A binder to this site on a bacterial ArsR-type helix-turn-helix protein faced a mixed chemical problem. Helices, strands and loops placed leucines, alanines and aromatic rings beside arginines and carboxylates, so nonpolar surface had to be covered without stranding polar groups. All structures and binding effects described here were predicted by computation, not measured in the laboratory.

The target sequence was: MPLRQRVVEDVARLFGVLAHPTRLRILTLLHAGEQDVSSLRDALGVPAANVSQHLALLRSRHVVTMRRQGTRIFYALRDPRVADVINRSLDILDDDVSQGRALHKAIELLRLRT

The starting antibody Fv, numbered sequentially along each chain, was: VH: QVQLQESGPGLVKPSETLSLTCTVSGGSVSNLLVYWGWIRQPPGKGLEWIGSINYFGFTFYNPSLKSRVTISVDTSKNQFSLKMNSMTAADTAVYYCARLSNFYNPGSPFYTPLSIDYWGQGTLVTVSS VL: QSALTQPPSVSGAPGQRVAISCTGSSANIGAGITAHWYQQLPRTAPKLLIYGNSNRPSGVPDRFSGSQSGTSASLVITGLQPEDEADYFCQSRDSGGIYLVFGTGTKVTVL

Structure prediction before any mutation:
């Protein structure tokens, strides 16, 4: 397989890892700094097994790293730029809402003139 | 650049609720890369973090204050707010709103913890005994 | 929850070197978590002075420097100036990444 084609597939796998609401929320929480599973579970309000399952997937795809301190296990973003990808998606969604609001306002102004 | 301005009453009676608002200009509260926070400083004393919130609505509160604090965001007004119940004389302080950012530290395996890159001017809140 | 410990005050003559310690624990600075520093001039809001142990934001003179070793961080001011007279606070977080923890504060007096 050519190197360029393999890179495209790796990028697609990264987006596949991001394509889950719980994983997006975990990643934005970890942008604030490393956290253990109990802190993530408390912030998300979901079962511990569910959080651990998503963390295992994120680690297997090298999106997060793990370290142990005593009996506690901490997770961190391997590269904080993954949060930038998520934040840029908000810009895209916000532009769509802004364009819809601008069109609605323009329609209202046209009606007032008639 | 980003500017933060606190607004609210300077005087609160004991047992009542403090309500403060921070107006953000030169930037948007709808930014997932930052947290919006409140810090206080009693006269002549040190700084105490009260809590912070992000655009997804994740809140983190100082455990000693958590039972009486609520932080919220109003994206339509580009503002965030602090409510603190059951005020006492011990809560007399200058209250600051703040923007908390994570700086990427190249060449380090560890993330820089959240830092406060913008502070409001601060507003003195006095709780009359 | 424990604050980071700083000396209450330090002093120096203009041109001298002063150092401010910020002592934490194995749960924060000792775990490799970096520290930030804030300068608070009289009757003003704090401002970010040093972030990530040793980085200076734009506009902060290079006579301010920071480091971390073991469970402590340190702020050093060389070539002390009268305008450096202020309160200085270190800040880190707990090991869970969700709480900001401030130092007790140090008043720097320029003689």
């Amino acid at each position: 397989m050519p190197l360029r084609q393999r890179v495209v597939e790796d990028v697609a796998r990264l987006f596949g890892v991001l394509a889950h609401p719980t994983r997006l929320r975990i990643l934005t929480l970890l942008h604030a700094g490393e956290q253990d599973v109990s802190s993530l579970r408390d912030a998300l309000g979901v079962p511990a097994a569910n959080v651990s399952q998503h963390l295992a997937l994120l680690r297997s795809r090298h999106v997060v790293t793990m370290r142990r301190q005593g009996t506690r296990i901490f997770y961190a973003l391997r590269d904080p730029r993954v949060a930038d990808v998520i934040n840029r998606s908000l810009d895209i969604l916000d532009d769509d809402v802004s364009q819809g609001r601008a069109l609605h306002k323009a329609i209202e102004l046209l009606r007032l003139r008639t | 650049q980003v500017q933060l301005q606190e607004s609210g009453p300077g005087l609160v009676k004991p047992s009542e609720t403090l309500s403060l608002t921070c107006t953000v200009s030169g930037g948007s509260v709808s930014n997932l890369l930052v947290y919006w926070g409140w810090i206080r400083q009693p006269p002549g004393k040190g700084l105490e973090w009260i809590g912070s919130i992000n655009y997804f609505g994740f809140t983190f509160y100082n455990p000693s204050l958590k039972s009486r604090v609520t932080i919220s965001v109003d994206t339509s007004k580009n503002q965030f707010s602090l409510k603190m119940n059951s005020m006492t004389a011990a809560d007399t302080a200058v209250y600051y709103c703040a923007r908390l950012s994570n700086f990427y530290n190249p060449g380090s395996p560890f993330y820089t913890p959240l830092s406060i890159d913008y502070w409001g001017q601060g507003t003195l809140v006095t709780v009359s005994s | 929850q424990s604050a980071l410990t700083q000396p209450p005050s330090v002093s120096g003559a203009p041109g001298q070197r002063v150092a401010i310690s910020c002592t934490g624990s194995s749960a924060n600075i000792g775990a490799g978590i970096t520290a930030h520093w804030y300068q608070q001039l009289p009757r003003t809001a704090p401002k970010l002075l040093i972030y990530g142990n040793s980085n200076r934001p734009s506009g902060v003179p290079d006579r301010f420097s920071g480091s971390q070793s073991g469970t402590s961080a340190s702020l050093v001011i060389t070539g002390l100036q009268p305008e450096d007279e202020a309160d200085y606070f270190c800040q880190s977080r707990d090991s869970g990444g969700i709480y900001l923890v401030f130092g007790t504060g140090t008043k720097v007096t320029v003689l």

Binder residues are labelled heavy or light, and unlabelled residues belong to the target. Each mutant was compared with the parent sequence, the best design up to that point.

The first mutant, heavy L32Y/N102T, altered CDR-H1 and CDR-H3. Neither old residue had assignable contacts, because the starting antibody could not be placed reliably on the target. Bearing these substitutions, the binder was predicted to bind less strongly. Its placement was also uncertain, leaving no structural explanation.

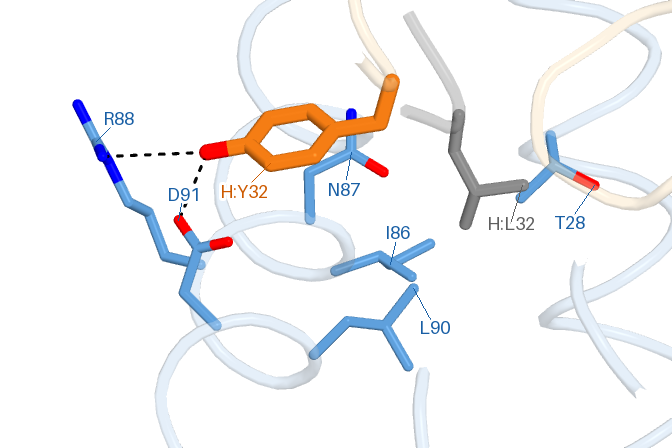
Heavy L32Y near T28, I86, N87 and L90, with the old side chain gray, the new one orange and target residues blue. In every panel, a dashed line is a polar contact in that particular model; the discussion ignores those that don't recur across predictions.

Heavy L32N/light G96T paired a polar replacement for the same leucine with a CDR-L3 change, again without known contacts. According to the structural model, binding decreased. No dependable pose emerged, and the loss could not be assigned to either change.

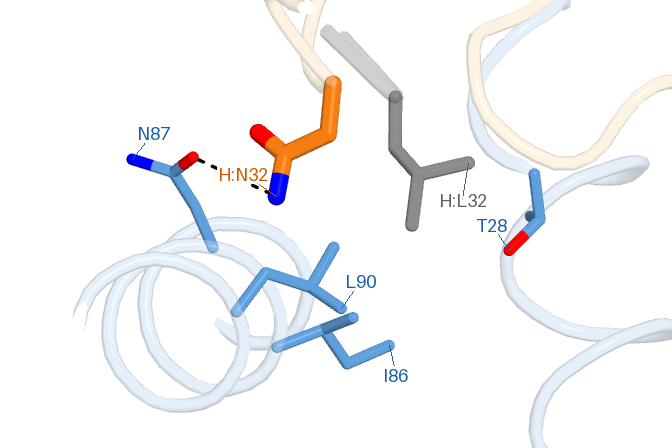
Heavy L32N with T28, I86, N87 and L90.

Heavy V34Y enlarged a CDR-H1 residue whose contacts were likewise unknown. Predicted affinity turned out higher, and this mutant became the parent sequence. The complex now had a defined pose, yet the tyrosine made no consistent contact with the target. It may have acted indirectly, by supporting the loop's conformation.

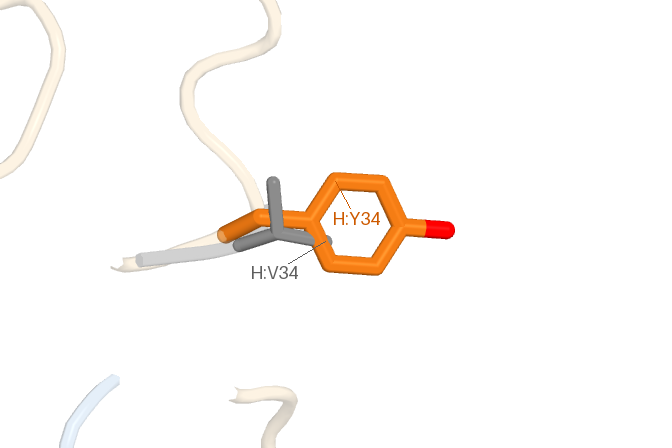
Heavy V34Y, with no target residue close enough to be drawn.

Heavy F56Y added a hydroxyl to a CDR-H2 ring that rested against T28. The modelled interface was plausibly far less stable, and the defined pose was lost. The hydroxyl may have lacked room, or been buried without a hydrogen-bonding partner.

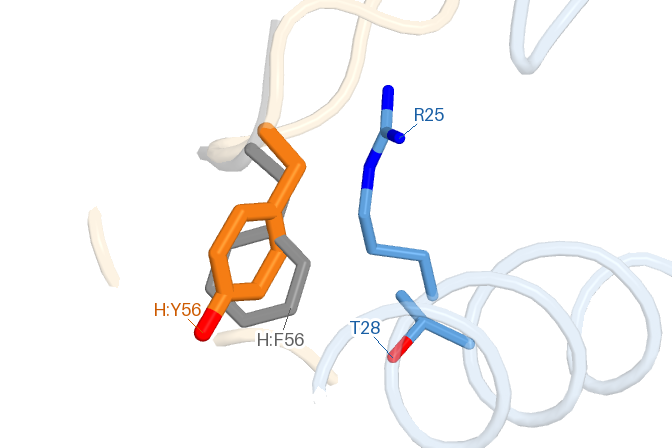
Heavy F56Y, laid onto the parent's pose, with R25 and T28.

Heavy N31F/F56A removed that ring and replaced a CDR-H1 asparagine hydrogen-bonded to N87. The binder bearing both changes was predicted to bind much less strongly and could not be docked with confidence. Losing either the hydrogen bond or the aromatic packing could have been responsible.

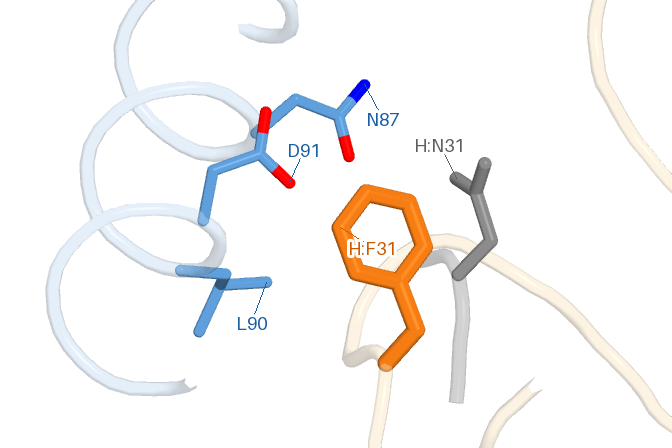
Heavy N31F with N87, L90 and D91.

In heavy Y111D/light S95Y, the original CDR-H3 tyrosine lay against R67, while the CDR-L3 serine grazed E34, R67, Q69 and F74. The model indicated a large decrease in binding, with no reliable pose. Aspartate might have paired with R67, but perhaps could not replace the ring's broad surface; alternatively, the new tyrosine was too bulky.

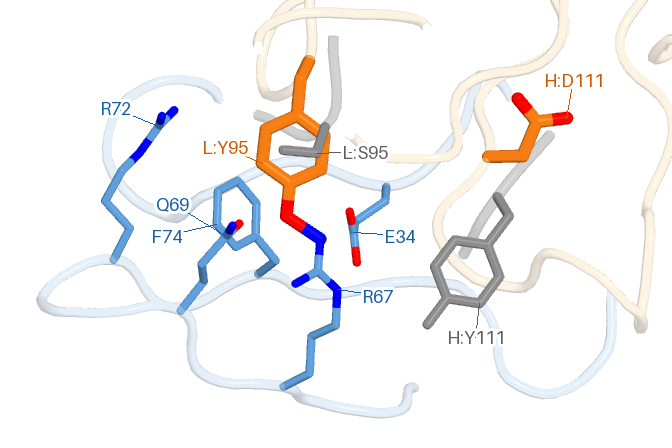
Light S95Y and heavy Y111D with E34, R67, Q69, R72 and F74.

Heavy N31R/L33E charged two CDR-H1 positions, the first hydrogen-bonded to N87 and the second packed against A83, D84 and N87. Computed affinity turned out far lower, and the pose became uncertain. A carboxylate near D84 would probably be repelled, although the arginine may also have contributed.

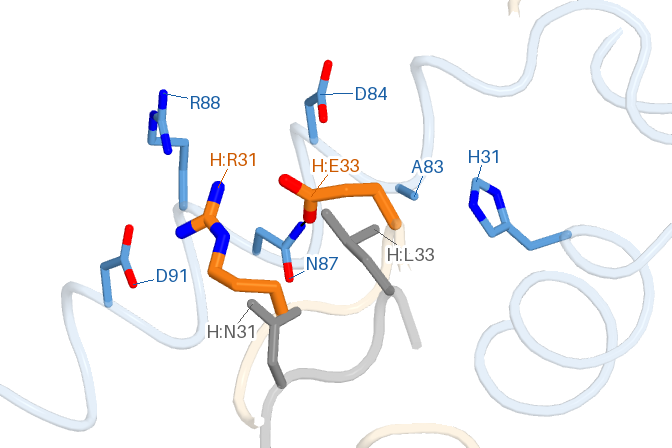
Heavy L33E and N31R with H31, A83, D84, N87, R88 and D91.

Heavy T112S/light G97V changed CDR-H3 and CDR-L3 residues that only brushed G33 and E34, respectively. The predicted interface was plausibly more stable, and both changes were retained. The serine had no persistent contact and the valine lightly touched D36 and S39, but neighbouring light G96 gained a backbone-to-backbone hydrogen bond with D36. Repositioning of CDR-L3 may thus have outweighed the packing that heavy F110 lost on E34, T65 and M66.

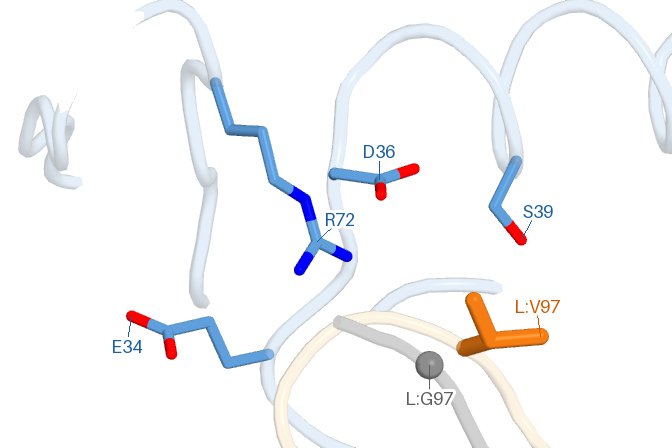
Light G97V with E34, D36, S39 and R72.

Heavy N102S/Y104F trimmed two CDR-H3 residues. The asparagine packed against H31 and hydrogen-bonded to its side chain and backbone; the tyrosine lay on P80 and R81 and hydrogen-bonded to D84. With these substitutions the binder was expected to bind more strongly, and it became the parent sequence. Serine kept only the bond to the H31 backbone, and phenylalanine only the packing on P80. The contacts did not explain the gain, but suggested that the lost hydrogen bonds were dispensable.

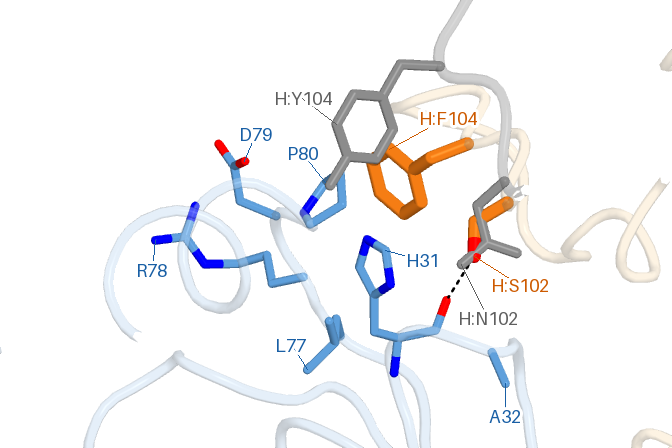
Heavy Y104F and N102S, with the old binder laid onto the new pose, beside H31, A32, R78 and P80.

Heavy Y35W/F58L enlarged a CDR-H1 ring touching A32 and shrank a CDR-H2 residue spread over R25, T28, L29, A43 and L44. In the structural model binding increased, so the pair was carried forward. Tryptophan covered L29 and A32, while leucine kept R25 and L29. Heavy N54 gained a hydrogen bond to T28 and heavy F56 reached L24 and I86, although heavy F60 left A43. Redistributing bulk probably seated CDR-H2 better against the helices.

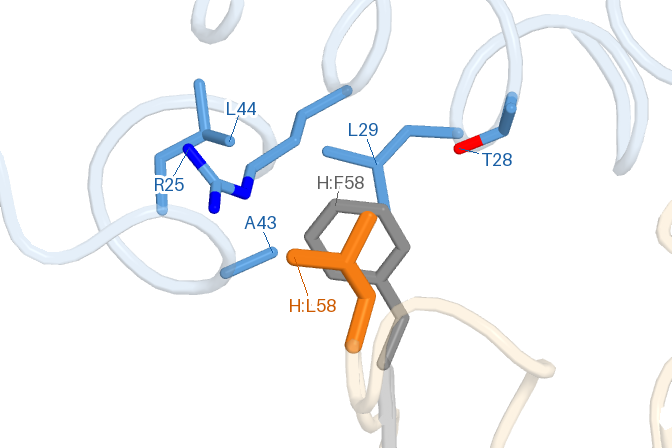
Heavy F58L with R25, T28, L29, A43 and L44.

Heavy F56Y/S112N revisited the phenylalanine, now packed on L24, R25, T28 and I86, together with a serine skimming A32 and G33. Affinity was computed to be much lower, and no trustworthy pose remained. Because heavy F56Y alone had behaved similarly, a hydroxyl in these largely nonpolar surroundings was the likelier cause.

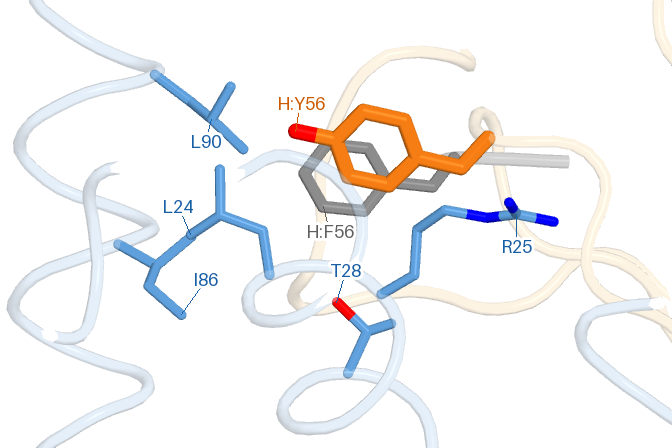
Heavy F56Y with L24, R25, T28, I86 and L90.

Heavy L32M/light S95G replaced a leucine that packed on T28, N87 and L90, its backbone hydrogen-bonded to N87, and a serine marginally touching Q69, R72 and F74. The resulting interface was plausibly much less stable in the model. Methionine nevertheless preserved the leucine's contacts and added I86, while glycine grazed E34 and F74. Heavy L33, F56 and F110 lost D84, I86 and A76, respectively, whereas heavy F60 gained A43 and heavy Y111 gained G33. These shifts hardly explained so large a loss, though both new residues were more flexible and perhaps costlier to order.

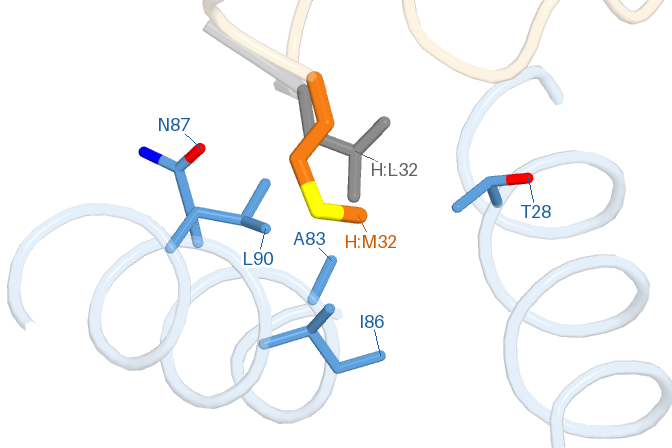
Heavy L32M with T28, A83, I86, N87 and L90.

Light R93H/S95N changed that serine again, along with a CDR-L3 arginine hydrogen-bonded to the E34 backbone. Bearing these substitutions, the binder was predicted to bind with roughly unchanged strength, and the parent sequence was kept. Histidine made no lasting contact, but asparagine hydrogen-bonded to R67, bonded to R72 through its backbone and packed on F74. Heavy F60 gained A43, while heavy F56 lost I86 and heavy Y111 lost R67. Gains and losses apparently cancelled.

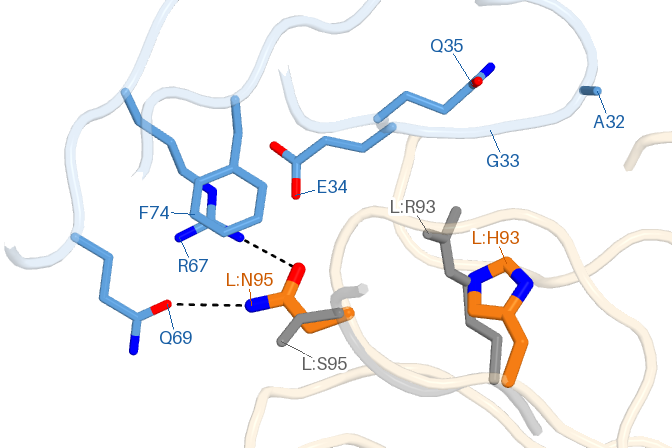
Light S95N and R93H with A32, G33, E34, Q35, R67, Q69 and F74.

Heavy L58K/F110I altered the leucine on R25 and L29 and a CDR-H3 ring lying across E34, T65, M66, R67, Y75 and A76. According to the model, binding decreased sharply, and the binder could no longer be placed reliably. Lysine would have brought positive charge beside R25, and isoleucine offered less surface to the strands; either could have been costly.

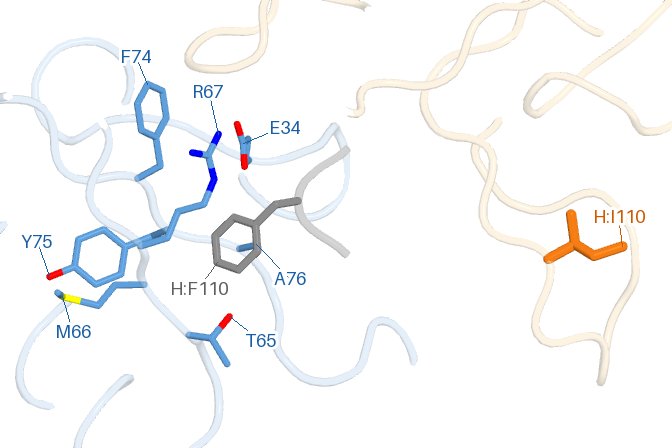
Heavy F110I, laid onto the parent's pose, with E34, T65, M66, R67, F74, Y75 and A76.

Heavy P113S replaced a CDR-H3 proline that had no regular contact with the target. Predicted affinity turned out higher, and the change was adopted. Serine merely brushed A32, but light R93 formed a salt bridge with E34, and the light G96 backbone hydrogen-bonded to the same glutamate. Heavy S102 lost a hydrogen bond to H31, and heavy Y111 left R67. Releasing the proline's backbone constraint may have let the adjacent light chain settle against E34.

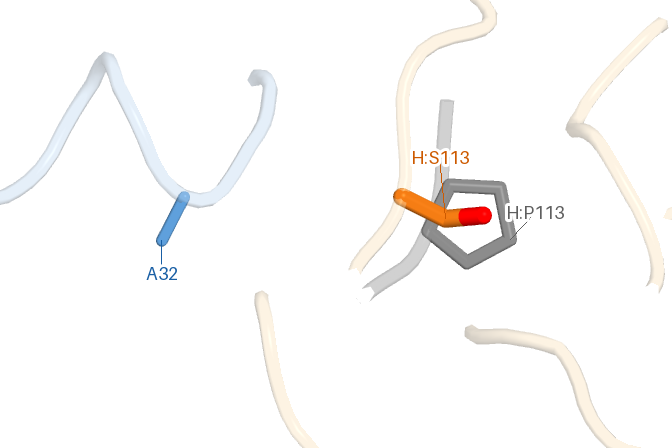
Heavy P113S with A32.

Heavy L33A/F110I shortened the leucine on H31, A83, D84 and N87 and replaced the ring covering E34, T65 to R67 and F74 to A76. The computed interface was plausibly less stable. Alanine only grazed H31 and N87, and isoleucine retained just E34. Heavy F104 gained H31, but the light R93 salt bridge and light G96 hydrogen bond to E34 disappeared. Reduced packing at both positions was the likely cause. The survival of a pose here suggested that heavy L58K had contributed to the earlier, larger loss, although the parents differed.

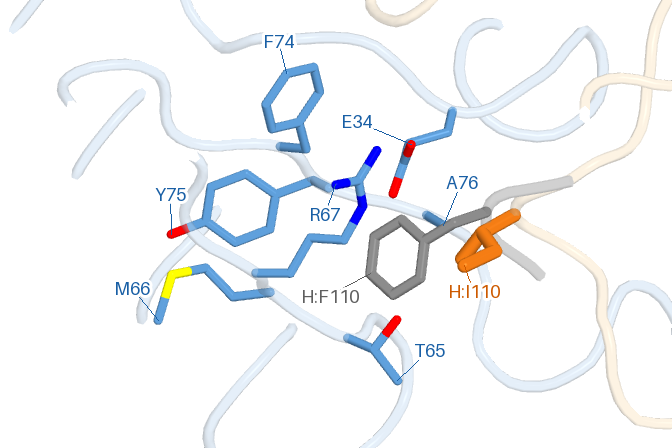
Heavy F110I with E34, T65, M66, R67, F74, Y75 and A76.

Heavy Y55R/light S95E replaced a CDR-H2 tyrosine packed on L90 and the serine whose backbone now hydrogen-bonded to R72. The binder bearing them was predicted to bind about as strongly as before, and the parent sequence stood. Arginine made only glancing contact with L90 and D94. Glutamate kept the R72 bond, packed on F74 and formed a salt bridge with R67, but lay near E34. Repulsion there and reduced packing on L90 may have offset the new attraction.

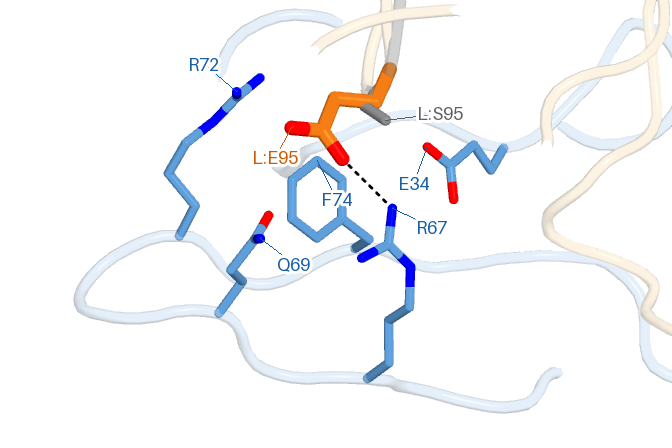
Light S95E with E34, R67, Q69, R72 and F74.

The best design overall combined heavy V34Y/Y35W/F58L/N102S/Y104F/T112S/P113S with light G97V. It had a confidently modelled interface and was predicted to bind far more strongly than the starting antibody.

Its sequence was: VH: QVQLQESGPGLVKPSETLSLTCTVSGGSVSNLLYWWGWIRQPPGKGLEWIGSINYFGLTFYNPSLKSRVTISVDTSKNQFSLKMNSMTAADTAVYYCARLSSFFNPGSPFYSSLSIDYWGQGTLVTVSS VL: QSALTQPPSVSGAPGQRVAISCTGSSANIGAGITAHWYQQLPRTAPKLLIYGNSNRPSGVPDRFSGSQSGTSASLVITGLQPEDEADYFCQSRDSGVIYLVFGTGTKVTVL

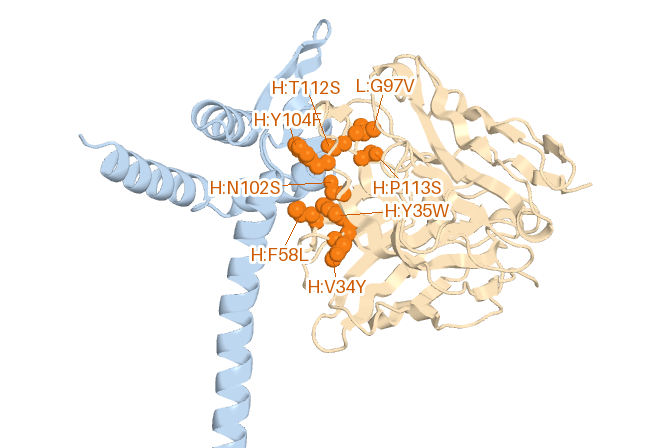
The final complex, with the target pale blue, the binder pale orange and side chains differing from the start as orange spheres.

Taken together, the predictions favored nonpolar coverage of the target's helices: leucines at heavy 32, 33 and 58, tryptophan at heavy 35 and phenylalanine at heavy 56, spanning L24, T28, L29, A32, A83, I86 and L90. Heavy F104 covered P80, and heavy F110 supplied a broad ring for the strands. Polar contacts accompanied this packing, with heavy N31 bonded to N87, heavy N54 to T28, heavy S102 to the H31 backbone, light R93 to E34, and the CDR-L3 backbone to E34, D36 and R72. Away from close contact, tyrosine was preferred at heavy 34 and serine at heavy 113, while light 95 appeared to tolerate asparagine or glutamate. The predictions argued most directly against a hydroxyl on the heavy 56 ring. Less certainly, since these changes came in pairs, they disfavored replacing heavy N31 or L32, shrinking heavy L33, F110 or Y111, and placing like charges beside D84 or R25.